A tyrosine, bulky and aromatic but tipped with a hydroxyl, sits on a helix amid hydrophobic neighbors, with a stretch of polar and acidic residues nearby. This is our site on an ArnR1-like winged helix-turn-helix domain-containing protein, and the binder is a 119-residue nanobody. Every structure and binding outcome here comes from computation, with none measured in a laboratory.

The target: MAEDEIKSKGIVFYVLCRLHELCIAMPELASTSDEIAPKIDLPKEQTLEALYKLESESLITTIEVEGKKKFYLTSKGILAACSVFT

The starting nanobody: QVQLVESGGGLVQPGGSLRLSCAASGSISNILMWGWYRQAPGEQRESVASMMIDGSAHYADSVKGRFTISRDNAKNTVALQMNSLKPEDTAVYYCHAIALARGRFLNYWGQGTQVTVSS

A model of the two together, with the target as the first chain:
């Protein structure tokens, strides 16, 4: 992915890469935005906004567990995270 | 290595004001977000204010209308203007930056500056 594209989409790609580093890539490891934000050193509002953008691109998906919305990477999301700096 | 250095903390009476400043010790390219966090004794660190690369600012509900984050891209600095201070604002305040450097995302943190609001 080109460096200019990374700069223009910066925080969204930051969250994508951090979800991959945290192995949030299967339903068993799906996490809420409130769980993700402190782990990636990002405020709650920016974290949630980035998660919705990633979801709109089908890079993550959601499941509902005990009434809470949880997020994890799709296969497309994993591939995108692996290619951010290639 | 880039280091962030905070200044401007101190003791102030309730209702008073302080301006925190944070400067990078070296060249940072592509700062994606500046942030201010705070931590009171026995509490978890919380986000206070952030400013994205596009200039948009976000604030914790507890400080909205009282605190203002600003930046100077030419000097690679960020500031936090804190008005109408309350005892509950007492904490160590940390400067934070997320940057893109050499094909990696990097998190930078300052060592913190104490703000004490007391009569």
């Amino acid at each position: 992915m080109a460096e200019d594209e990374i700069k223009s989409k910066g925080i969204v790609f930051y969250v994508l890469c951090r979800l991959h580093e945290l192995c949030i890539a299967m339903p068993e490891l799906a996490s809420t935005s409130d769980e993700i934000a402190p782990k990636i050193d990002l405020p709650k509002e920016q974290t949630l906004e980035a998660l919705y953008k990633l979801e709109s691109e089908s890079l993550i998906t959601t499941i509902e567990v005990e009434g809470k919305k949880k997020f994890y990477l799709t296969s497309k999301g994993i591939l995108a995270a692996c290619s951010v700096f290639t | 290595q880039v280091q962030l250095v905070e200044s401007g903390g101190g003791l102030v009476q309730p209702g008073g004001s302080l301006r925190l400043s944070c400067a990078a010790s070296g060249s940072i390219s592509n700062i994606l977000m500046w942030g201010w966090y705070r931590q009171a004794p026995g509490e978890q660190r919380e986000s206070v204010a952030s400013m994205m690369i596009d200039g948009s600012a976000h604030y914790a509900d507890s400080v909205k209308g009282r605190f203002t984050i600003s930046r100077d891209n030419a000097k690679n600095t960020v500031a936090l203007q804190m008005n109408s201070l309350k005892p509950e604002d007492t904490a160590v305040y940390y400067c934070h930056a997320i940057a893109l450097a050499r094909g990696r995302f990097l998190n930078y943190w300052g060592q913190g500056t104490q703000v004490t609001v007391s009569s």

Numbering runs sequentially along each chain, without an antibody scheme. That tyrosine is the target's Tyr14, and the nanobody's CDR3 loop lies against it. Each round makes changes to the template, meaning the design currently in the lead.

What happens with M52F+F105M? The pair is predicted to be very harmful, leaving no reliable bound structure. In the template, CDR2's Met52 touches the target's Ile11 and Gln46, while CDR3's Phe105 nestles among Phe13, Tyr14, Cys17 and Phe85. One position gains a rigid ring and the other loses one, and we cannot divide the blame.

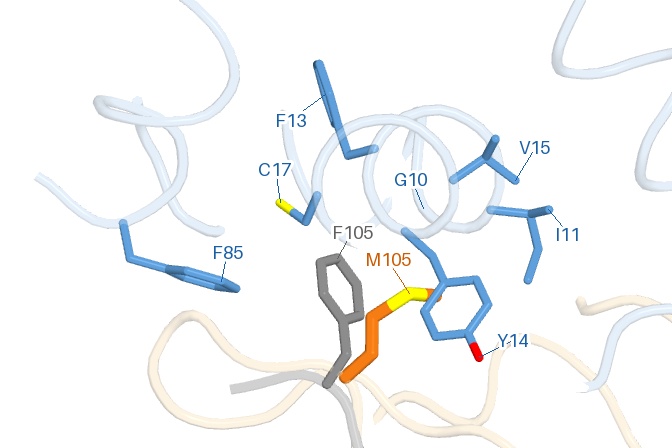
F105M overlaid on the template's pose near the target's Phe13, Tyr14 and Phe85, with the old side chain gray, the new one orange and target residues blue. Here and below, any dashes link polar atoms that lie close in one sampled model; the description keeps to bonds found in a majority of the models.

How does M33N fare in CDR1? It comes out behind in the prediction. Methionine rests against the target's Leu42 and Pro43, whereas asparagine touches Ile11 and hydrogen-bonds to Gln46. Despite added framework contacts, the nanobody's His58 and Asn107 lose their hydrogen bonds, so the rearrangement may cost more than it returns.

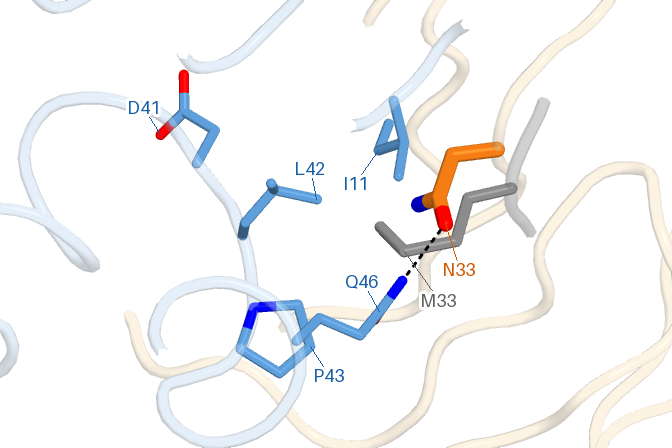
M33N with the target's Ile11, Leu42, Pro43 and Gln46.

And F105N on its own? The modelled interaction gets much weaker, with no trustworthy placement of the nanobody. A small polar amide is probably a poor substitute for a ring among the target's Phe13, Tyr14 and Phe85.

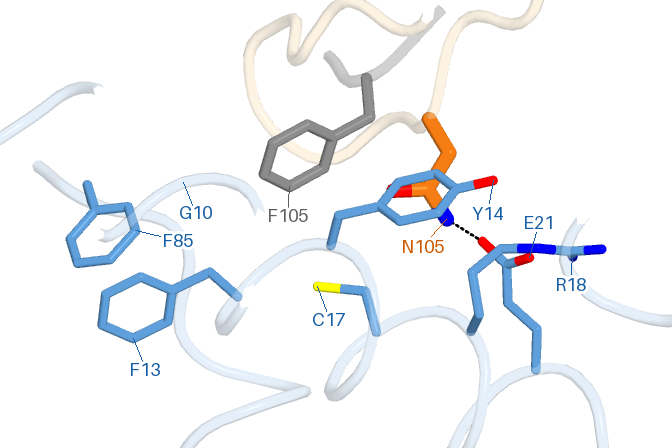
F105N near the target's Phe13, Tyr14, Cys17 and Phe85.

What does G103R do in CDR3? It outperforms the template in silico. Glycine only grazes the target's Phe85, but arginine lies against that residue and hydrogen-bonds to its backbone. A long aliphatic stem ending in hydrogen-bond donors plausibly suits both jobs. Arg103 joins the template.

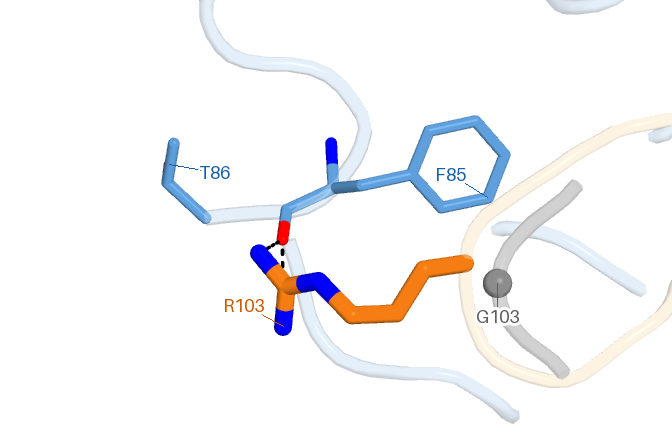
G103R beside the target's Phe85 and Thr86.

Does F105I behave any differently from F105N? It too falls far behind in the prediction, again without a dependable complex. Isoleucine is hydrophobic, so greasiness alone seems insufficient. The target's aromatic cluster probably calls for the reach and flat face of phenylalanine.

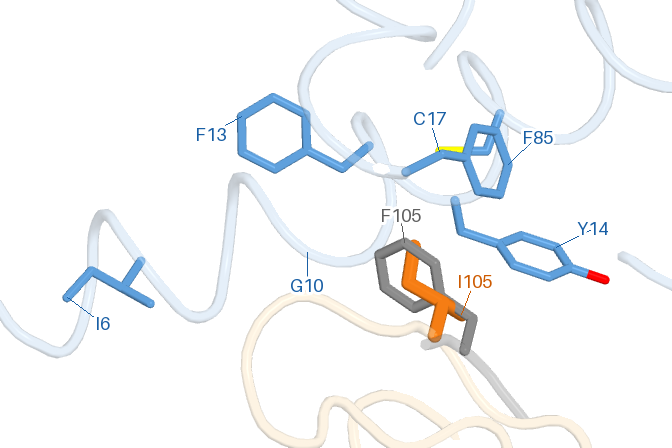
F105I near the target's Phe13, Tyr14, Cys17 and Phe85.

What about M52I? It is predicted to be harmless, though no improvement, and the template keeps methionine. Firm contact with the target's Ile11 becomes a light brush with Ile11 and Gln46. The nanobody's Leu32 also loses Ile11, while Asn30 and His58 find the target's Glu3 and Glu45, so gains and losses may cancel.

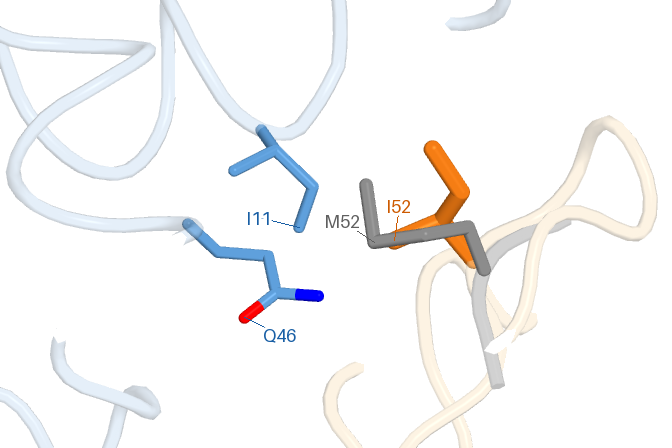
M52I with the target's Ile11 and Gln46.

Where does I98F take us? The design underperforms badly in silico and has no credible docked arrangement. CDR3's Ile98 leans on the target's Tyr14, and a larger, rigid ring may simply not fit there.

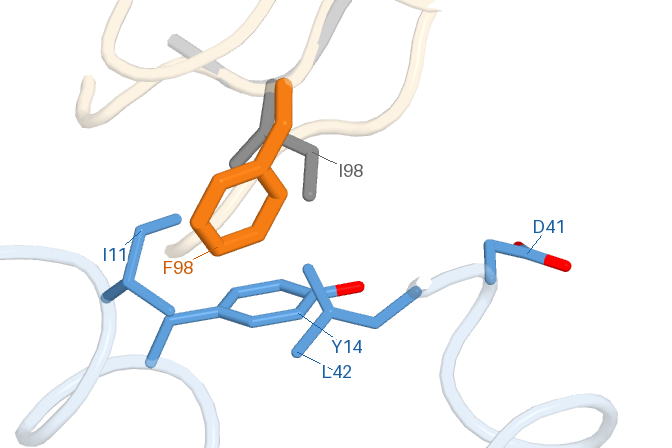
I98F overlaid on the template's pose near the target's Ile11, Tyr14 and Leu42.

Then what of I98T? This is also predicted to be very harmful, with the binding mode uncertain. Threonine keeps isoleucine's branching but is smaller and polar. Together, the two results suggest that the spot beside the target's Tyr14 needs a medium-sized hydrophobic side chain.

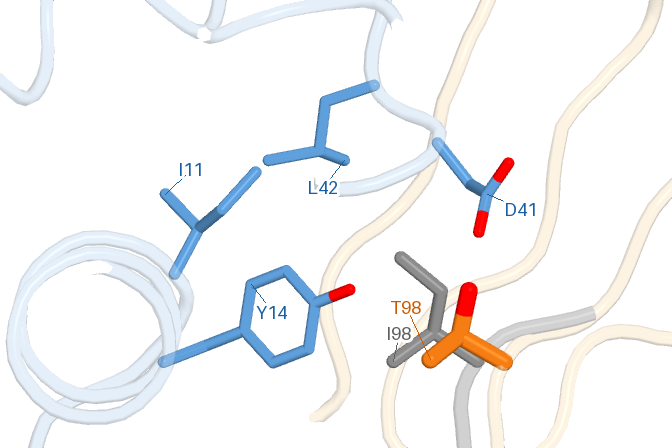
I98T near the target's Ile11, Tyr14 and Leu42.

What follows from N30V+R103G+F105L? The modelled interaction becomes far weaker, and no convincing complex emerges. The changes remove CDR1's hydrogen bond to the target's Lys7, Arg103's hold on Phe85 and the ring at position 105. Losing that ring fits the earlier rounds, but its share is not isolated here.

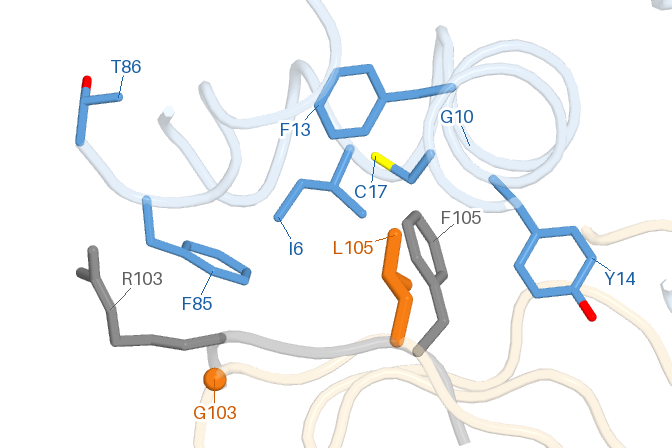
F105L and R103G near the target's Phe13, Tyr14, Phe85 and Thr86.

How about L100V+R103Q+R104E, all in CDR3? The trio comes out behind in the prediction. Valine keeps leucine's contacts with the target's Ile6 and Phe85. Gln103 still touches Phe85 but lacks the backbone hydrogen bond, and position 104 skims Phe85 as before. The lost bond, the smaller hydrophobe and the more negative loop could each contribute.

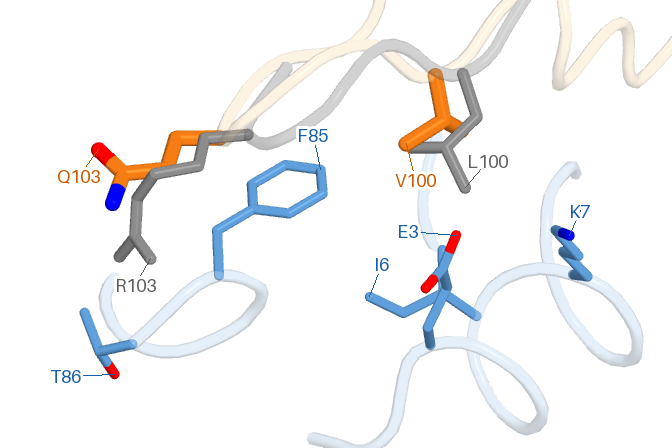
L100V and R103Q with the target's Ile6, Phe85 and Thr86.

What does L100N do? It underperforms by a wide margin in silico. Leucine spans the target's Ile6 and Phe85, while asparagine hardly reaches Ile6, and the nanobody's Arg103 no longer rests against Phe85 either. An amide of similar size apparently cannot replace hydrocarbon between these nonpolar residues.

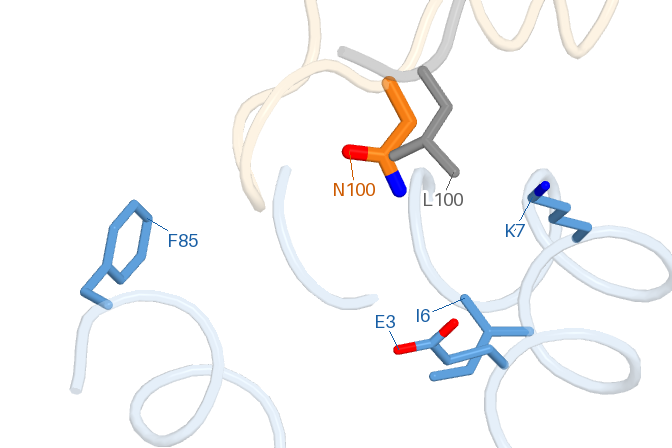
L100N with the target's Ile6 and Phe85.

Over in CDR1, how does L32Q turn out? It is predicted to be severely harmful, and the nanobody finds no reliable position. Leu32 covers the target's Gly10 and Ile11. Glycine leaves a bare patch of helix, where a buried amide would probably lack hydrogen-bond partners.

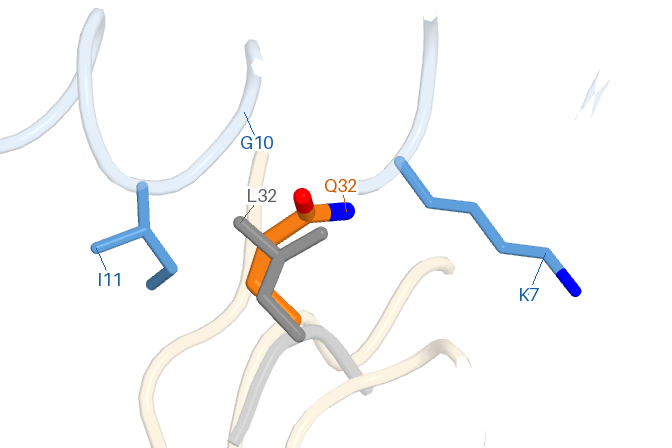
L32Q near the target's Lys7, Gly10 and Ile11.

What is the effect of N107W in CDR3? The modelled interaction gets weaker. Asparagine hydrogen-bonds to the target's Tyr14, whereas tryptophan presses against Tyr14 and Arg18 without that bond. Here a well-placed polar contact seems worth more than extra surface.

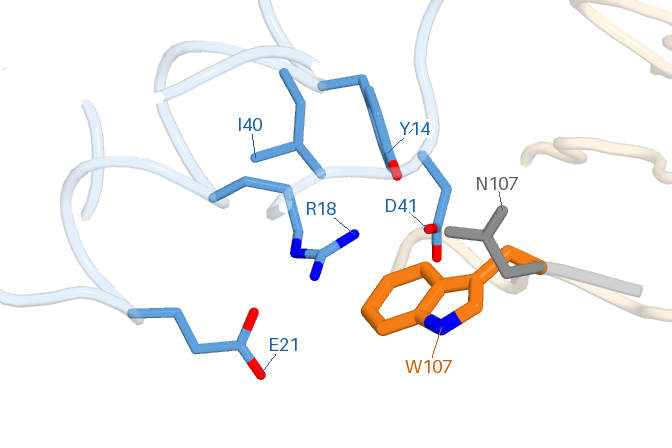
N107W with the target's Tyr14 and Arg18.

And R104L? It trails the template in the prediction. Arg104 only glances off the target's Phe85, leucine makes no lasting contact, and the nanobody's Leu32 and Ile53 even gain contact with Lys7. The contacts do not explain this result.

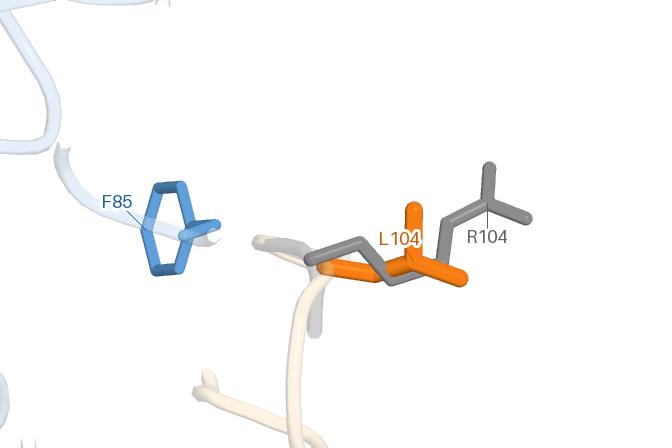
R104L beside the target's Phe85.

What comes of S56R in CDR2? It is predicted to be helpful. Serine has no consistent partner, but arginine reaches the target's Glu49 and forms a salt bridge. Elsewhere, the nanobody's Asn30 lets go of Lys7 as Ile53 meets it. The new charge pair is the likely source of the gain, and Arg56 is carried forward.

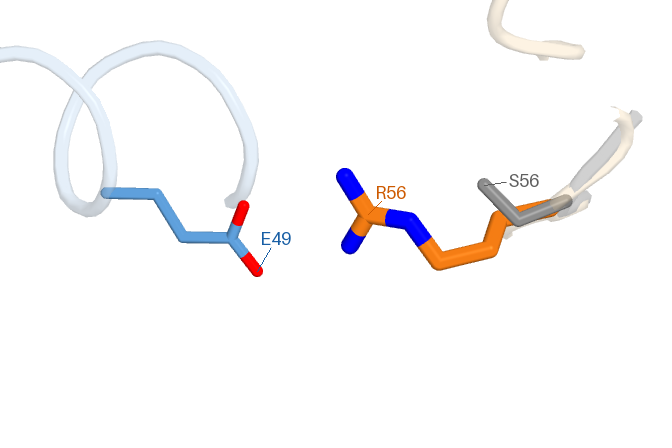
S56R with the target's Glu49.

How does H58F+L100I compare? The modelled interaction gets stronger, and both changes enter the template. In CDR2, Phe58 gives up histidine's hydrogen bond to the target's Gln46 but lies across Glu45 and Gln46, whose hydrocarbon stems can support a ring. Ile100 keeps Phe85 and adds the target's Met1, while the nanobody's Phe105 picks up Val84. Better nonpolar fit is a plausible reason, though neither change can claim it alone.

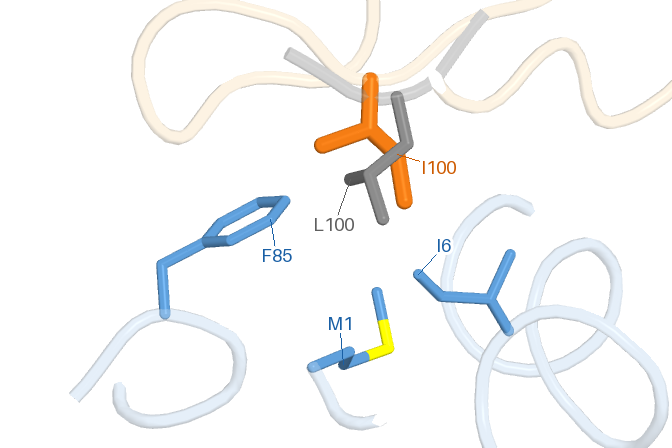
L100I with the target's Met1, Ile6 and Phe85.

What does M33N do on this newer template? Once more it underperforms in silico. Asparagine again trades the target's Leu42 and Pro43 for Ile11 and a hydrogen bond to Gln46. The nanobody's Arg103 gains a bond to the Thr86 backbone, but Leu32 loses Ile11, Met52 loses Gln46 and Ile100 loses Met1. Those losses may outweigh the new bonds.

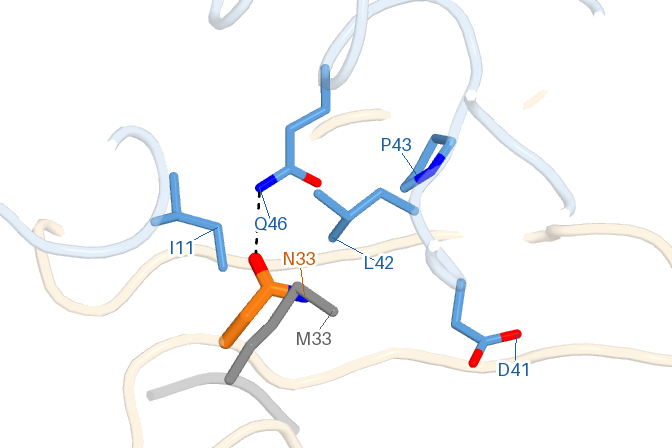
M33N with the target's Ile11, Leu42, Pro43 and Gln46.

And N30I+L32I+M33N? This combination comes out ahead in the prediction and becomes the template. Ile30 touches the target's Ile6, as asparagine did by this stage, but offers it a nonpolar surface. Asn33 makes the same trade as before, while Ile32 holds both Gly10 and Ile11. The framework's Lys64 also gains a salt bridge to the target's Glu45.

Since M33N alone lowers the predicted binding, context matters. The isoleucines may help asparagine fit, or may simply outweigh its cost.

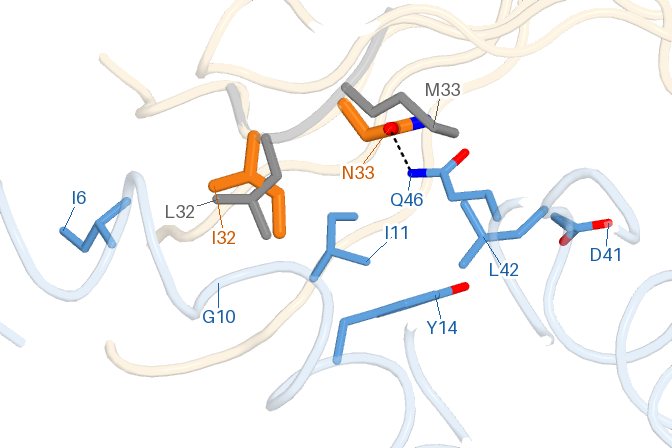
M33N and L32I with the target's Gly10, Ile11, Leu42 and Gln46.

This last design is the best overall. It carries N30I+L32I+M33N+S56R+H58F+L100I+G103R, has a confidently modelled interface, and comes out far ahead of the start in the prediction.

The final nanobody: QVQLVESGGGLVQPGGSLRLSCAASGSISIIINWGWYRQAPGEQRESVASMMIDGRAFYADSVKGRFTISRDNAKNTVALQMNSLKPEDTAVYYCHAIAIARRRFLNYWGQGTQVTVSS

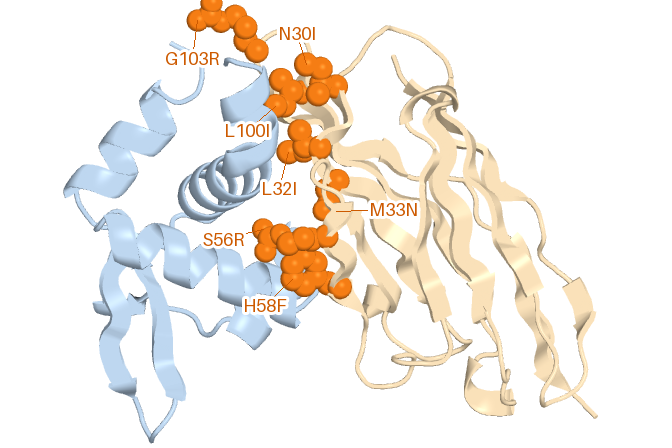
The whole final complex, with the target pale blue, the nanobody pale orange and the side chains that differ from the start as orange spheres.

So what does this target want from a binder? The predictions favor a closely fitted hydrophobic core: phenylalanine at nanobody position 105 among the target's Phe13, Tyr14, Cys17 and Phe85, and isoleucine at 98 against Tyr14. They also favor leucine or isoleucine at 32 over Gly10 and Ile11, and at 100 between Ile6 and Phe85.

Around that core, they favor specific polar partners: Arg103 for the target's Phe85 backbone, Asn107 for Tyr14, and Arg56 for Glu49, although the target's like-charged Lys53 lies close by. The nanobody's Ile30, Phe58 and Asn33 have support only in combinations, and position 52 accepts methionine or isoleucine.

They argue against polar side chains at 32, 98 and 100, a larger ring at 98, tryptophan at 107, replacing Arg104, and introducing Asn33 by itself, and they give no support to removing the ring at 105.